# A nanobody against a TusE/DsrC/DsvC sulfur relay protein

The target is a TusE/DsrC/DsvC family sulfur relay protein from Peptococcaceae. Its site combines short helices with loops, including the chain's tail.

Target sequence: MSRFNILGSQIRRHYLYLGAICVEDEKIWQEMTECILTKEGIDPITPRHREIMAFLRQYYLERQRSPSVREICAQTNSTSGDFFALFSDWPHTLFVINSIVSQVLGIPFWHTEQD

Starting nanobody: QVQLQQSGGGLVQAGGSLRLSCAASGRTSDIHVMGWFRQAPGKEREFVGGISLDGNRTTYADSVRGRFTISRDDAKATVYLQMNSLKPEDTAVYYCATLYFDDDDDIGYQTMIWGQGTQVTVSS

Predicted complex (target, then binder):
């Protein structure tokens, strides 16, 4: 199955059984997101990566959804180009962040359906 | 909403060149990136290269770096893929794609929008 065909229609729910503590406890959130980042090939994990992970957590606690790329960039004072470069390229960025929010929160970061 | 209309493509001999175009219409001020993917018969769709619209930063897959160039014409909301030194292994259907944030959606995520695809065939 193509990773790009999977991302829009599949939410990875590997860690959902752990419940809300994974987002409510900042330390558990950091440990889980860094584990996923490593599995998705992000090495080294930089303070900038951690800043984005912390924003994903806070946004979810306030809004119960993922932020847009525009919102991430505004909050972290980044261009979209700099943001995507942290994760190699923009398709890998979509895959990595979706892997995090779908596996831990059960929500998508992106999808491919327009209907 | 945003729609992508592709043009270009066709048959070319190895070593030749082609330029693909991808024109966006609709709420184009709300898109973040434009990029190119390709899918050869029996293979998974793969990323070819992309451009970030807020800084002209380009990224390319290793297999095309140095041979393909992405450029843009903001007045036309159009992105181009200039393909040089083409090889038979570049034969594929090429798709452009973008990310659009749908303000009417209760789920906060981006929608990936695809062009219709265009065939590129490189003969030896």
């Amino acid at each position: 199955m193509s990773r790009f065909n999977i991302l829009g229609s599949q939410i990875r729910r590997h860690y959902l059984y752990l419940g809300a503590i994974c987002v409510e406890d900042e330390k558990i959130w950091q440990e889980m997101t860094e584990c996923i980042l490593t599995k998705e090939g992000i090495d080294p994990i930089t303070p900038r990566h951690r800043e984005i992970m912390a924003f994903l957590r806070q946004y979810y606690l306030e809004r119960q959804r993922s932020p847009s790329v525009r919102e991430i960039c505004a909050q972290t004072n980044s261009t979209s180009g700099d943001f995507f470069a942290l994760f190699s390229d923009w398709p890998h960025t979509l895959f990595v962040i979706n892997s995090i929010v779908s596996q831990v929160l059960g929500i998508p970061f992106w999808h491919t359906e327009q209907d | 909403q945003v729609q992508l209309q592709q043009s270009g493509g066709g048959l070319v001999q190895a070593g030749g060149s082609l330029r693909l175009s991808c024109a966006a219409s609709g709420r184009t001020s709300d898109i973040h990136v434009m990029g190119w993917f390709r899918q050869a018969p029996g293979k998974e769709r793969e990323f070819v290269g992309g451009i970030s619209l807020d800084g002209n930063r380009t990224t390319y897959a290793d297999s095309v770096r140095g041979r393909f160039t992405i450029s843009r014409d903001d007045a036309k909301a159009t992105v181009y893929l200039q393909m040089n030194s083409l090889k038979p292994e570049d034969t594929a259907v090429y798709y452009c794609a973008t990310l659009y944030f749908d303000d009417d959606d209760d789920i906060g995520y981006q929608t990936m929008i695809w062009g219709q695809g265009t065939q590129v065939t490189v003969s030896s």

Every structure and binding outcome here is computed, not measured. Numbering is sequential along each chain, and all mutations are in the binder.

## CDR3 and its neighboring loops

Q: In round 1, is there any binding benefit from L99V/M112L?

A: None; it is a large predicted liability. Binder Leu99 rests on target Phe84, Trp90 and Leu94, and binder Met112 on target Trp90, Trp110 and Thr112. The variant has no reliable pose, perhaps because smaller side chains underfill this hydrophobic patch.

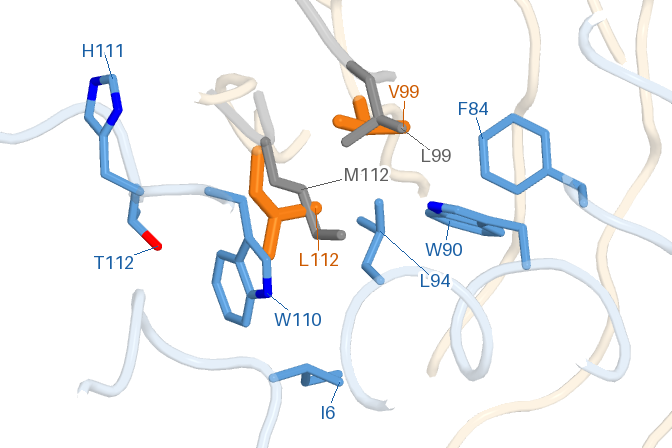
L99V/M112L near target Phe84, Trp90 and Trp110, with old side chains gray, new ones orange and target residues blue. These views use one predicted model apiece and draw its polar contacts as dashes; the text counts only contacts that most of the models share.

Q: Does D30L/D105E improve complementarity in round 2?

A: No, predicted binding worsens sharply, with no trustworthy pose. The binder's two aspartates only graze target Arg70 and Arg65, so contacts do not explain the drop.

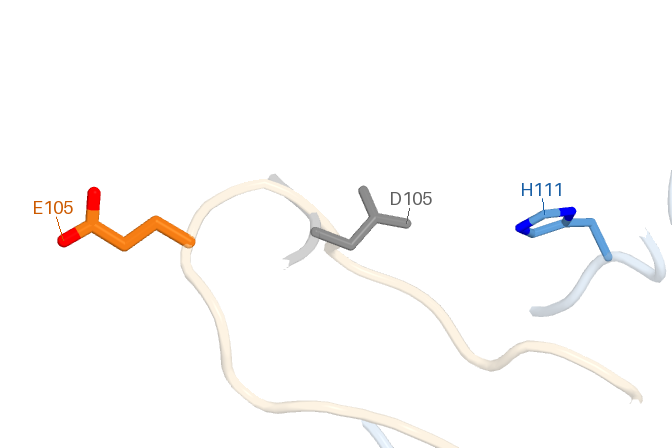
D105E overlaid on the earlier pose, with target His111.

Q: Is binding lost with Q110N/M112L in round 3?

A: No, the prediction improves, and this becomes the running best. Binder Asn110 keeps hydrogen bonds to the target backbone at Val69, Phe109 and His111, and adds one at Pro67. The shorter amide seems to suit this backbone-lined spot. Binder Leu112 still lies against target Trp90 and Trp110, which casts suspicion on L99V in round 1.

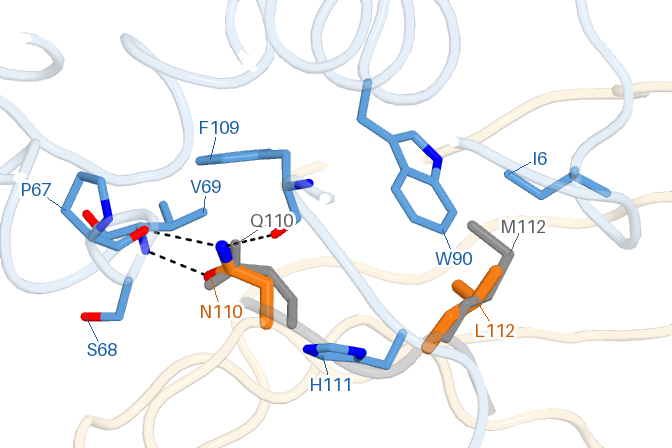
Q110N/M112L with target Pro67, Val69, Trp90 and Phe109.

Q: Give me a call on round 4, M34E/I113N: keep, cut, or indifferent?

A: Cut; predicted binding falls steeply. Binder Glu34 loses methionine's faint contact with target Trp90, binder Asn113 still just brushes target Glu113, and the pose shifts. Position 34 usually faces a nanobody's core, where a charge could be disruptive.

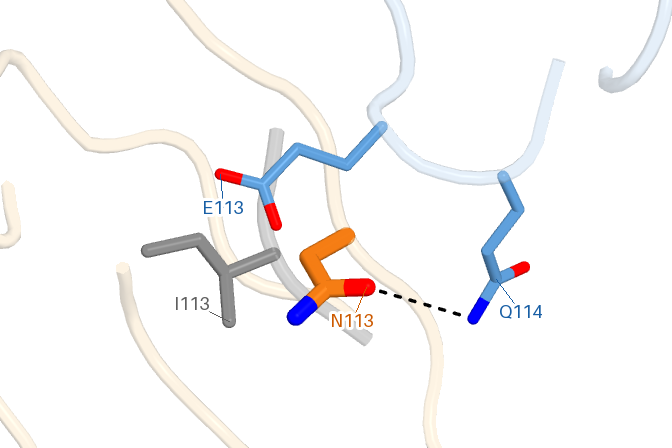
I113N beside target Glu113 and Gln114.

Q: Does round 5 find any benefit in S52R/L112S?

A: None; modelled binding is far weaker, without a dependable pose. Arginine may crowd the place where binder Ser52 bonds to the backbone of target Gly81. Serine at binder position 112 offers little to cover the target's tryptophans.

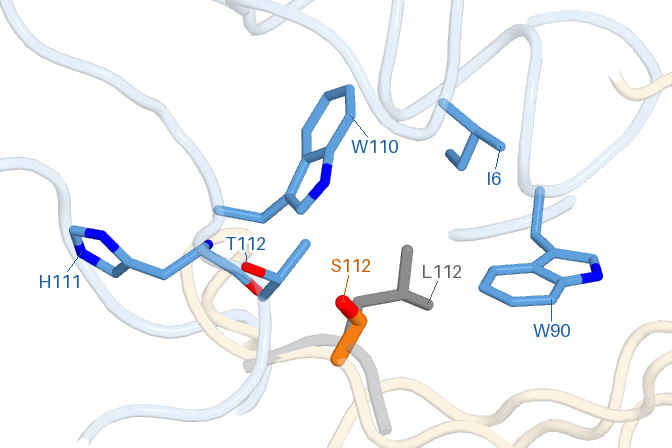
L112S overlaid on the earlier pose, with target Trp90 and Trp110.

Q: Does N110Q/T111Q improve the fit in round 6?

A: No, predicted binding is much worse, and no pose is convincing. Binder Thr111 hardly meets the target's tail, so giving up binder Asn110's backbone bonds is a plausible cause, though glutamine served there at the start.

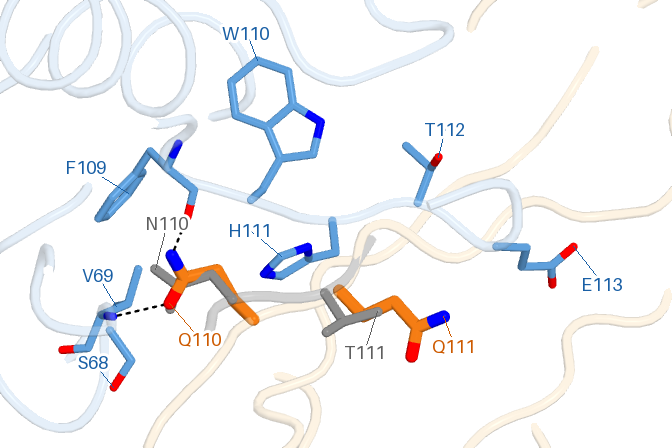
N110Q/T111Q with target Val69, Phe109 and His111.

Q: Is binding lost with G55S/F101V/N110Q in round 7?

A: Yes, it is predicted to decline heavily. Binder Gln110 lacks the bond to target Pro67. Binder Val101 gives up phenylalanine's packing on target Val69, Arg70 and Ser80, while binder Ser55 merely skims target Gly81. Either loss could matter.

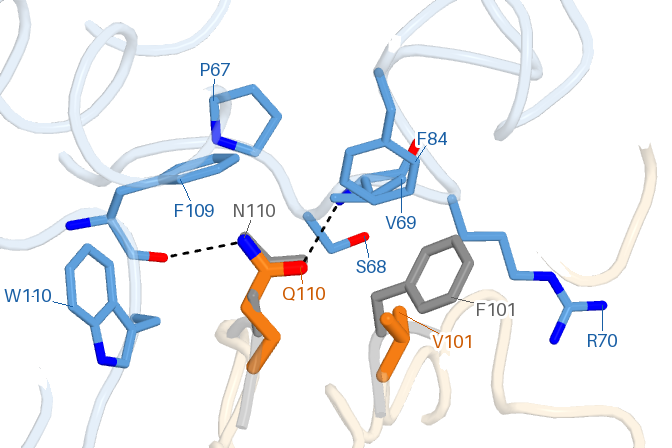
N110Q/F101V with target Pro67, Val69 and Arg70.

## The loops around target Phe84, Trp90 and Arg70

Q: What is the call on V33K/L99K/G108W in round 8?

A: Cut; computed binding is far poorer, with no credible pose. Binder Val33 and Leu99 both press on target Phe84 and Trp90, where burying lysines is probably costly. Tryptophan also adds bulk where binder Gly108 scarcely reaches target Arg65 and Ser66.

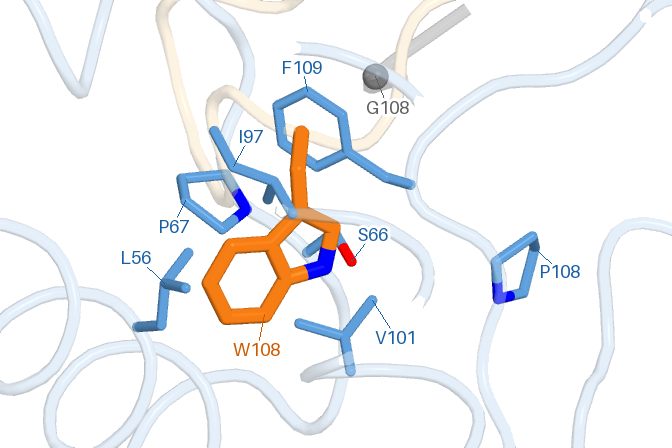
G108W overlaid on the earlier pose, with target Ser66, Pro67 and Phe109.

Q: Is there any benefit from V33F/S52K in round 9?

A: None; it is a severe predicted liability, and the pose is uncertain. Both mutations enlarge side chains near target Gly81, Phe84 and Trp90, where room may be short.

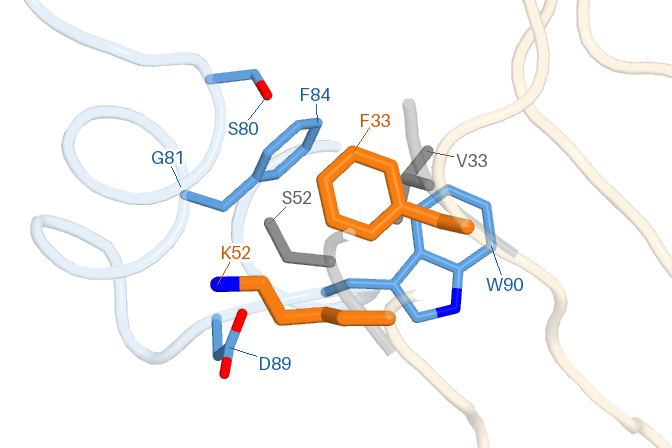
V33F/S52K with target Gly81, Phe84 and Trp90.

Q: Does V33A/S52V/G108E improve complementarity in round 10?

A: Yes, predicted binding improves, and all three enter the running best. The pose shifts. Binder Ala33 keeps target Trp90 but releases Phe84, while binder Val52 trades serine's hydrogen bond for packing on both rings. Binder Glu108 gains a hydrogen bond to target Ser68 and a salt bridge with Arg70, despite the like charge of nearby Glu71. Packing and charge pairing may both contribute.

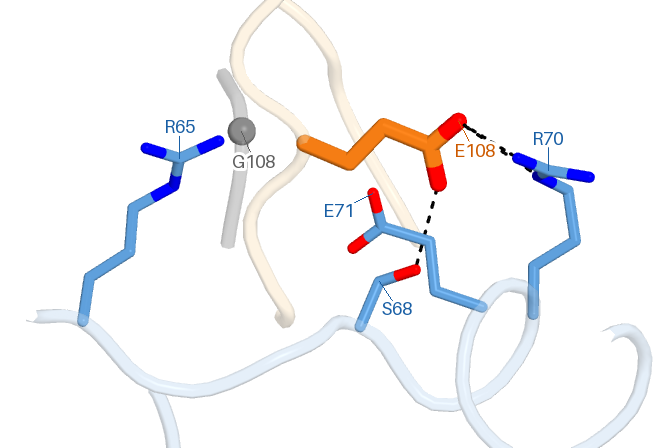
G108E with target Ser68, Arg70 and Glu71.

Q: Is binding lost with V52I/L112P in round 11?

A: Yes, the predicted decline is large, leaving no reliable pose. Proline lacks the backbone NH for pairing with target His111, whose backbone binder Leu112 bonds to. Isoleucine might also overfill binder Val52's place against target Phe84 and Trp90.

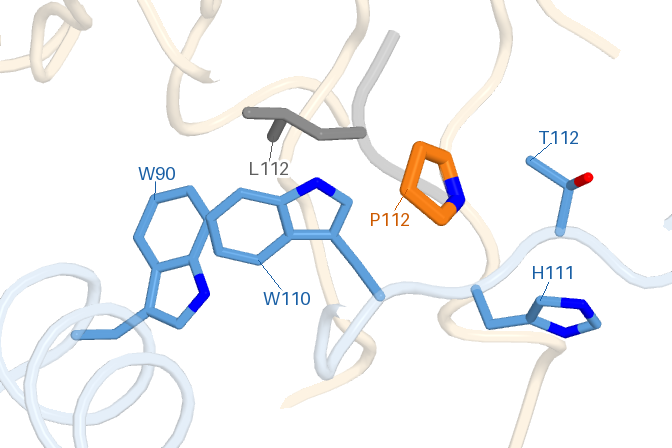
L112P with target Trp90, Trp110 and His111.

## The CDR2 edge and the length of CDR3

Q: Keep, cut, or indifferent on I51V/I107L in round 12?

A: Indifferent; predicted binding is essentially flat, and the running best stands. Binder position 51 still only grazes target Trp90, and binder Leu107 leans on target Arg65 as isoleucine does. These conservative swaps preserve their contacts.

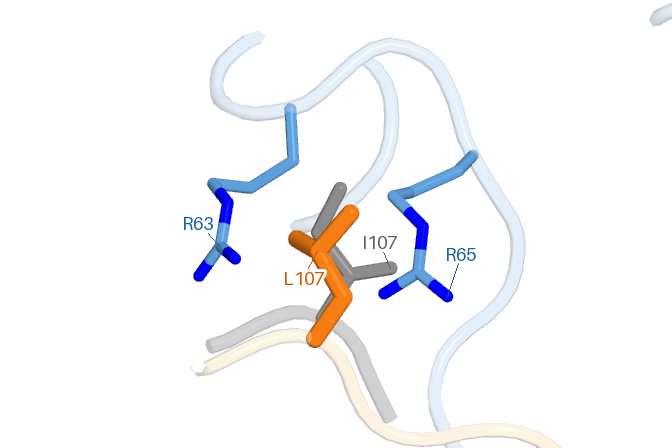
I107L with target Arg63 and Arg65.

Q: Does round 13 show any benefit from F101V/T111Y?

A: Yes, a predicted benefit, and both join the running best. Binder Tyr111 packs against target His111, which threonine hardly reaches. Binder Val101 keeps target Arg70 and adds Ser68. Elsewhere, binder Asp30 forms a salt bridge with target Arg70, and binder Leu112 reaches target Leu94. F101V also appears in round 7's loss, so its value may depend on its partners and the pose.

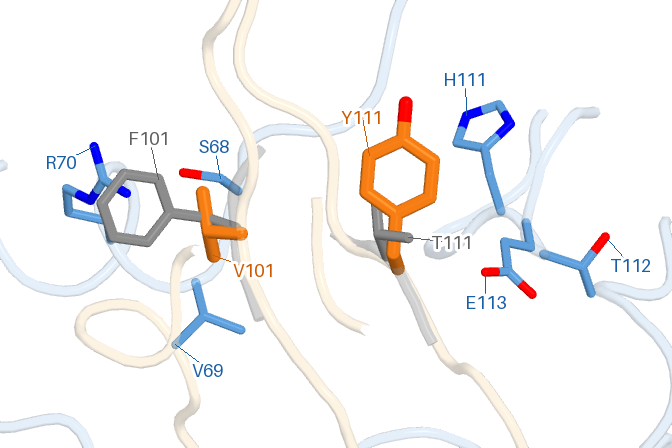
F101V/T111Y with target Ser68, Arg70 and His111.

Q: Does D54T/L99Y improve the fit in round 14?

A: No, modelled binding worsens greatly. Binder Thr54 exchanges aspartate's hydrogen bonds to target Thr79 and Gly81 for one to Ser80. Binder Tyr99 keeps leucine's partners and adds target Val69, but binder Leu112 loses target Leu94. The ring may crowd the patch, or the lost bonds may matter more.

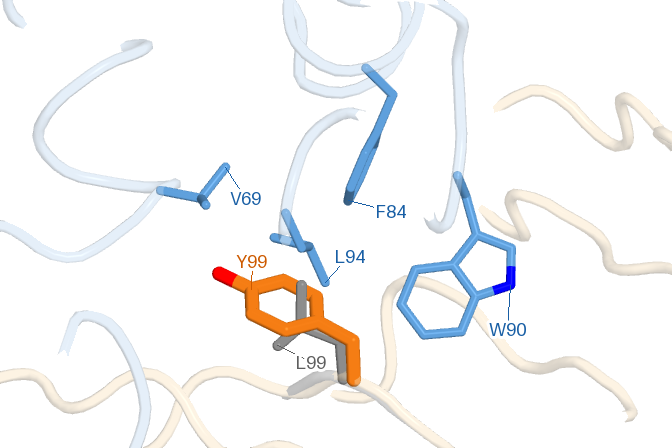
L99Y with target Val69, Phe84, Trp90 and Leu94.

Q: Is binding lost with Y111H/L112K in round 15?

A: Yes, predicted binding drops sharply, with no dependable pose. Lysine brings charge where binder Leu112 meets target Trp90, Leu94 and Trp110, a likely mismatch. Histidine may also cover the target's His111 less well than tyrosine does.

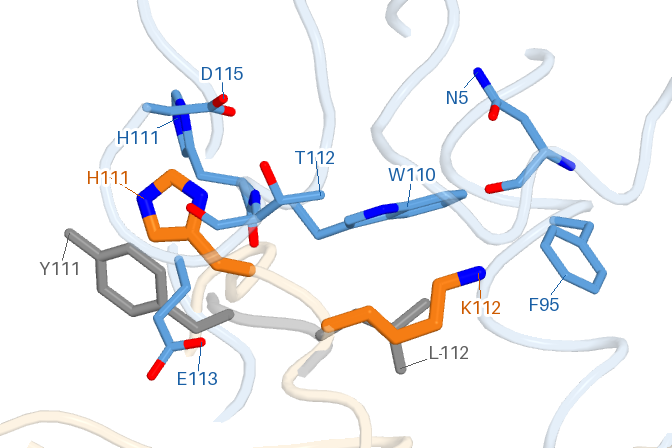
Y111H/L112K overlaid on the earlier pose, with target Trp110 and His111.

Q: And the call on D54N/A97K in round 16?

A: Cut; computed binding is much weaker, and no pose is trustworthy. Asparagine may be a poorer partner for target Thr79 and Gly81 than binder Asp54. Lysine could also be too long at binder position 97, where alanine just reaches target Trp90.

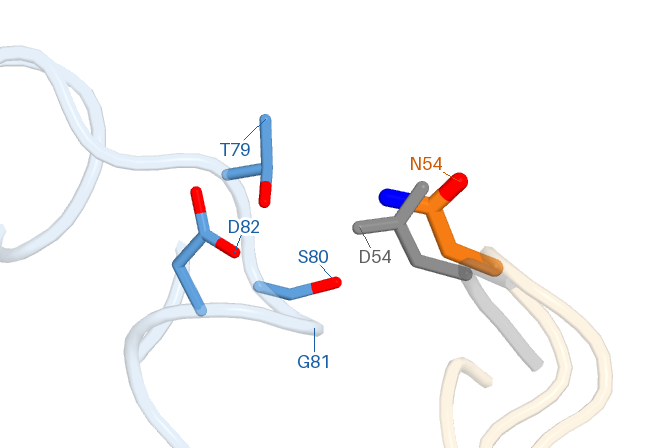
D54N overlaid on the earlier pose, with target Thr79, Ser80 and Gly81.

## The whole interface

The overall best comes from round 13 and carries V33A/S52V/F101V/G108E/Q110N/T111Y/M112L. It is predicted to bind far better than the start, with a confidently modelled interface.

Final sequence: QVQLQQSGGGLVQAGGSLRLSCAASGRTSDIHAMGWFRQAPGKEREFVGGIVLDGNRTTYADSVRGRFTISRDDAKATVYLQMNSLKPEDTAVYYCATLYVDDDDDIEYNYLIWGQGTQVTVSS

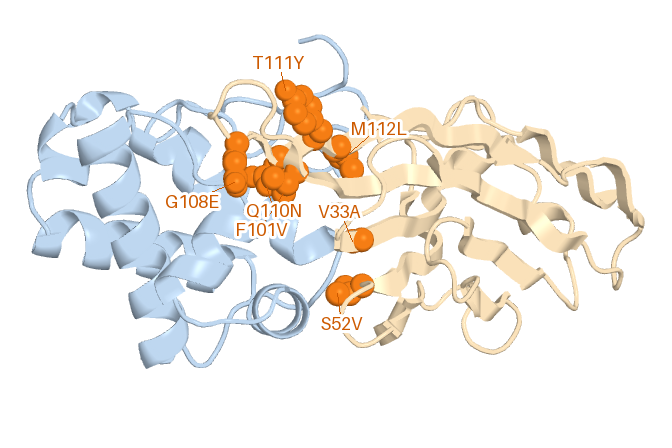
The final complex, with the target pale blue, the binder pale orange and side chains that differ from the start as orange spheres.

Since every round combines mutations, single-position preferences are inferences. The predictions favor compact nonpolar side chains over target Phe84, Trp90, Leu94 and Trp110, supplied by binder Ala33, Val52, Leu99 and Leu112.

Around that patch, they favor binder Asn110 bonding to the target backbone, Tyr111 against target His111, and Asp54 beside target Thr79 and Gly81. Target Arg70 draws acidic partners in binder Asp30, Asp103 and Glu108, with Val101 alongside.

They disfavor charge or extra bulk at binder positions 33, 52 and 99, shortening Leu99, replacing Asp54, and serine, lysine or proline at position 112.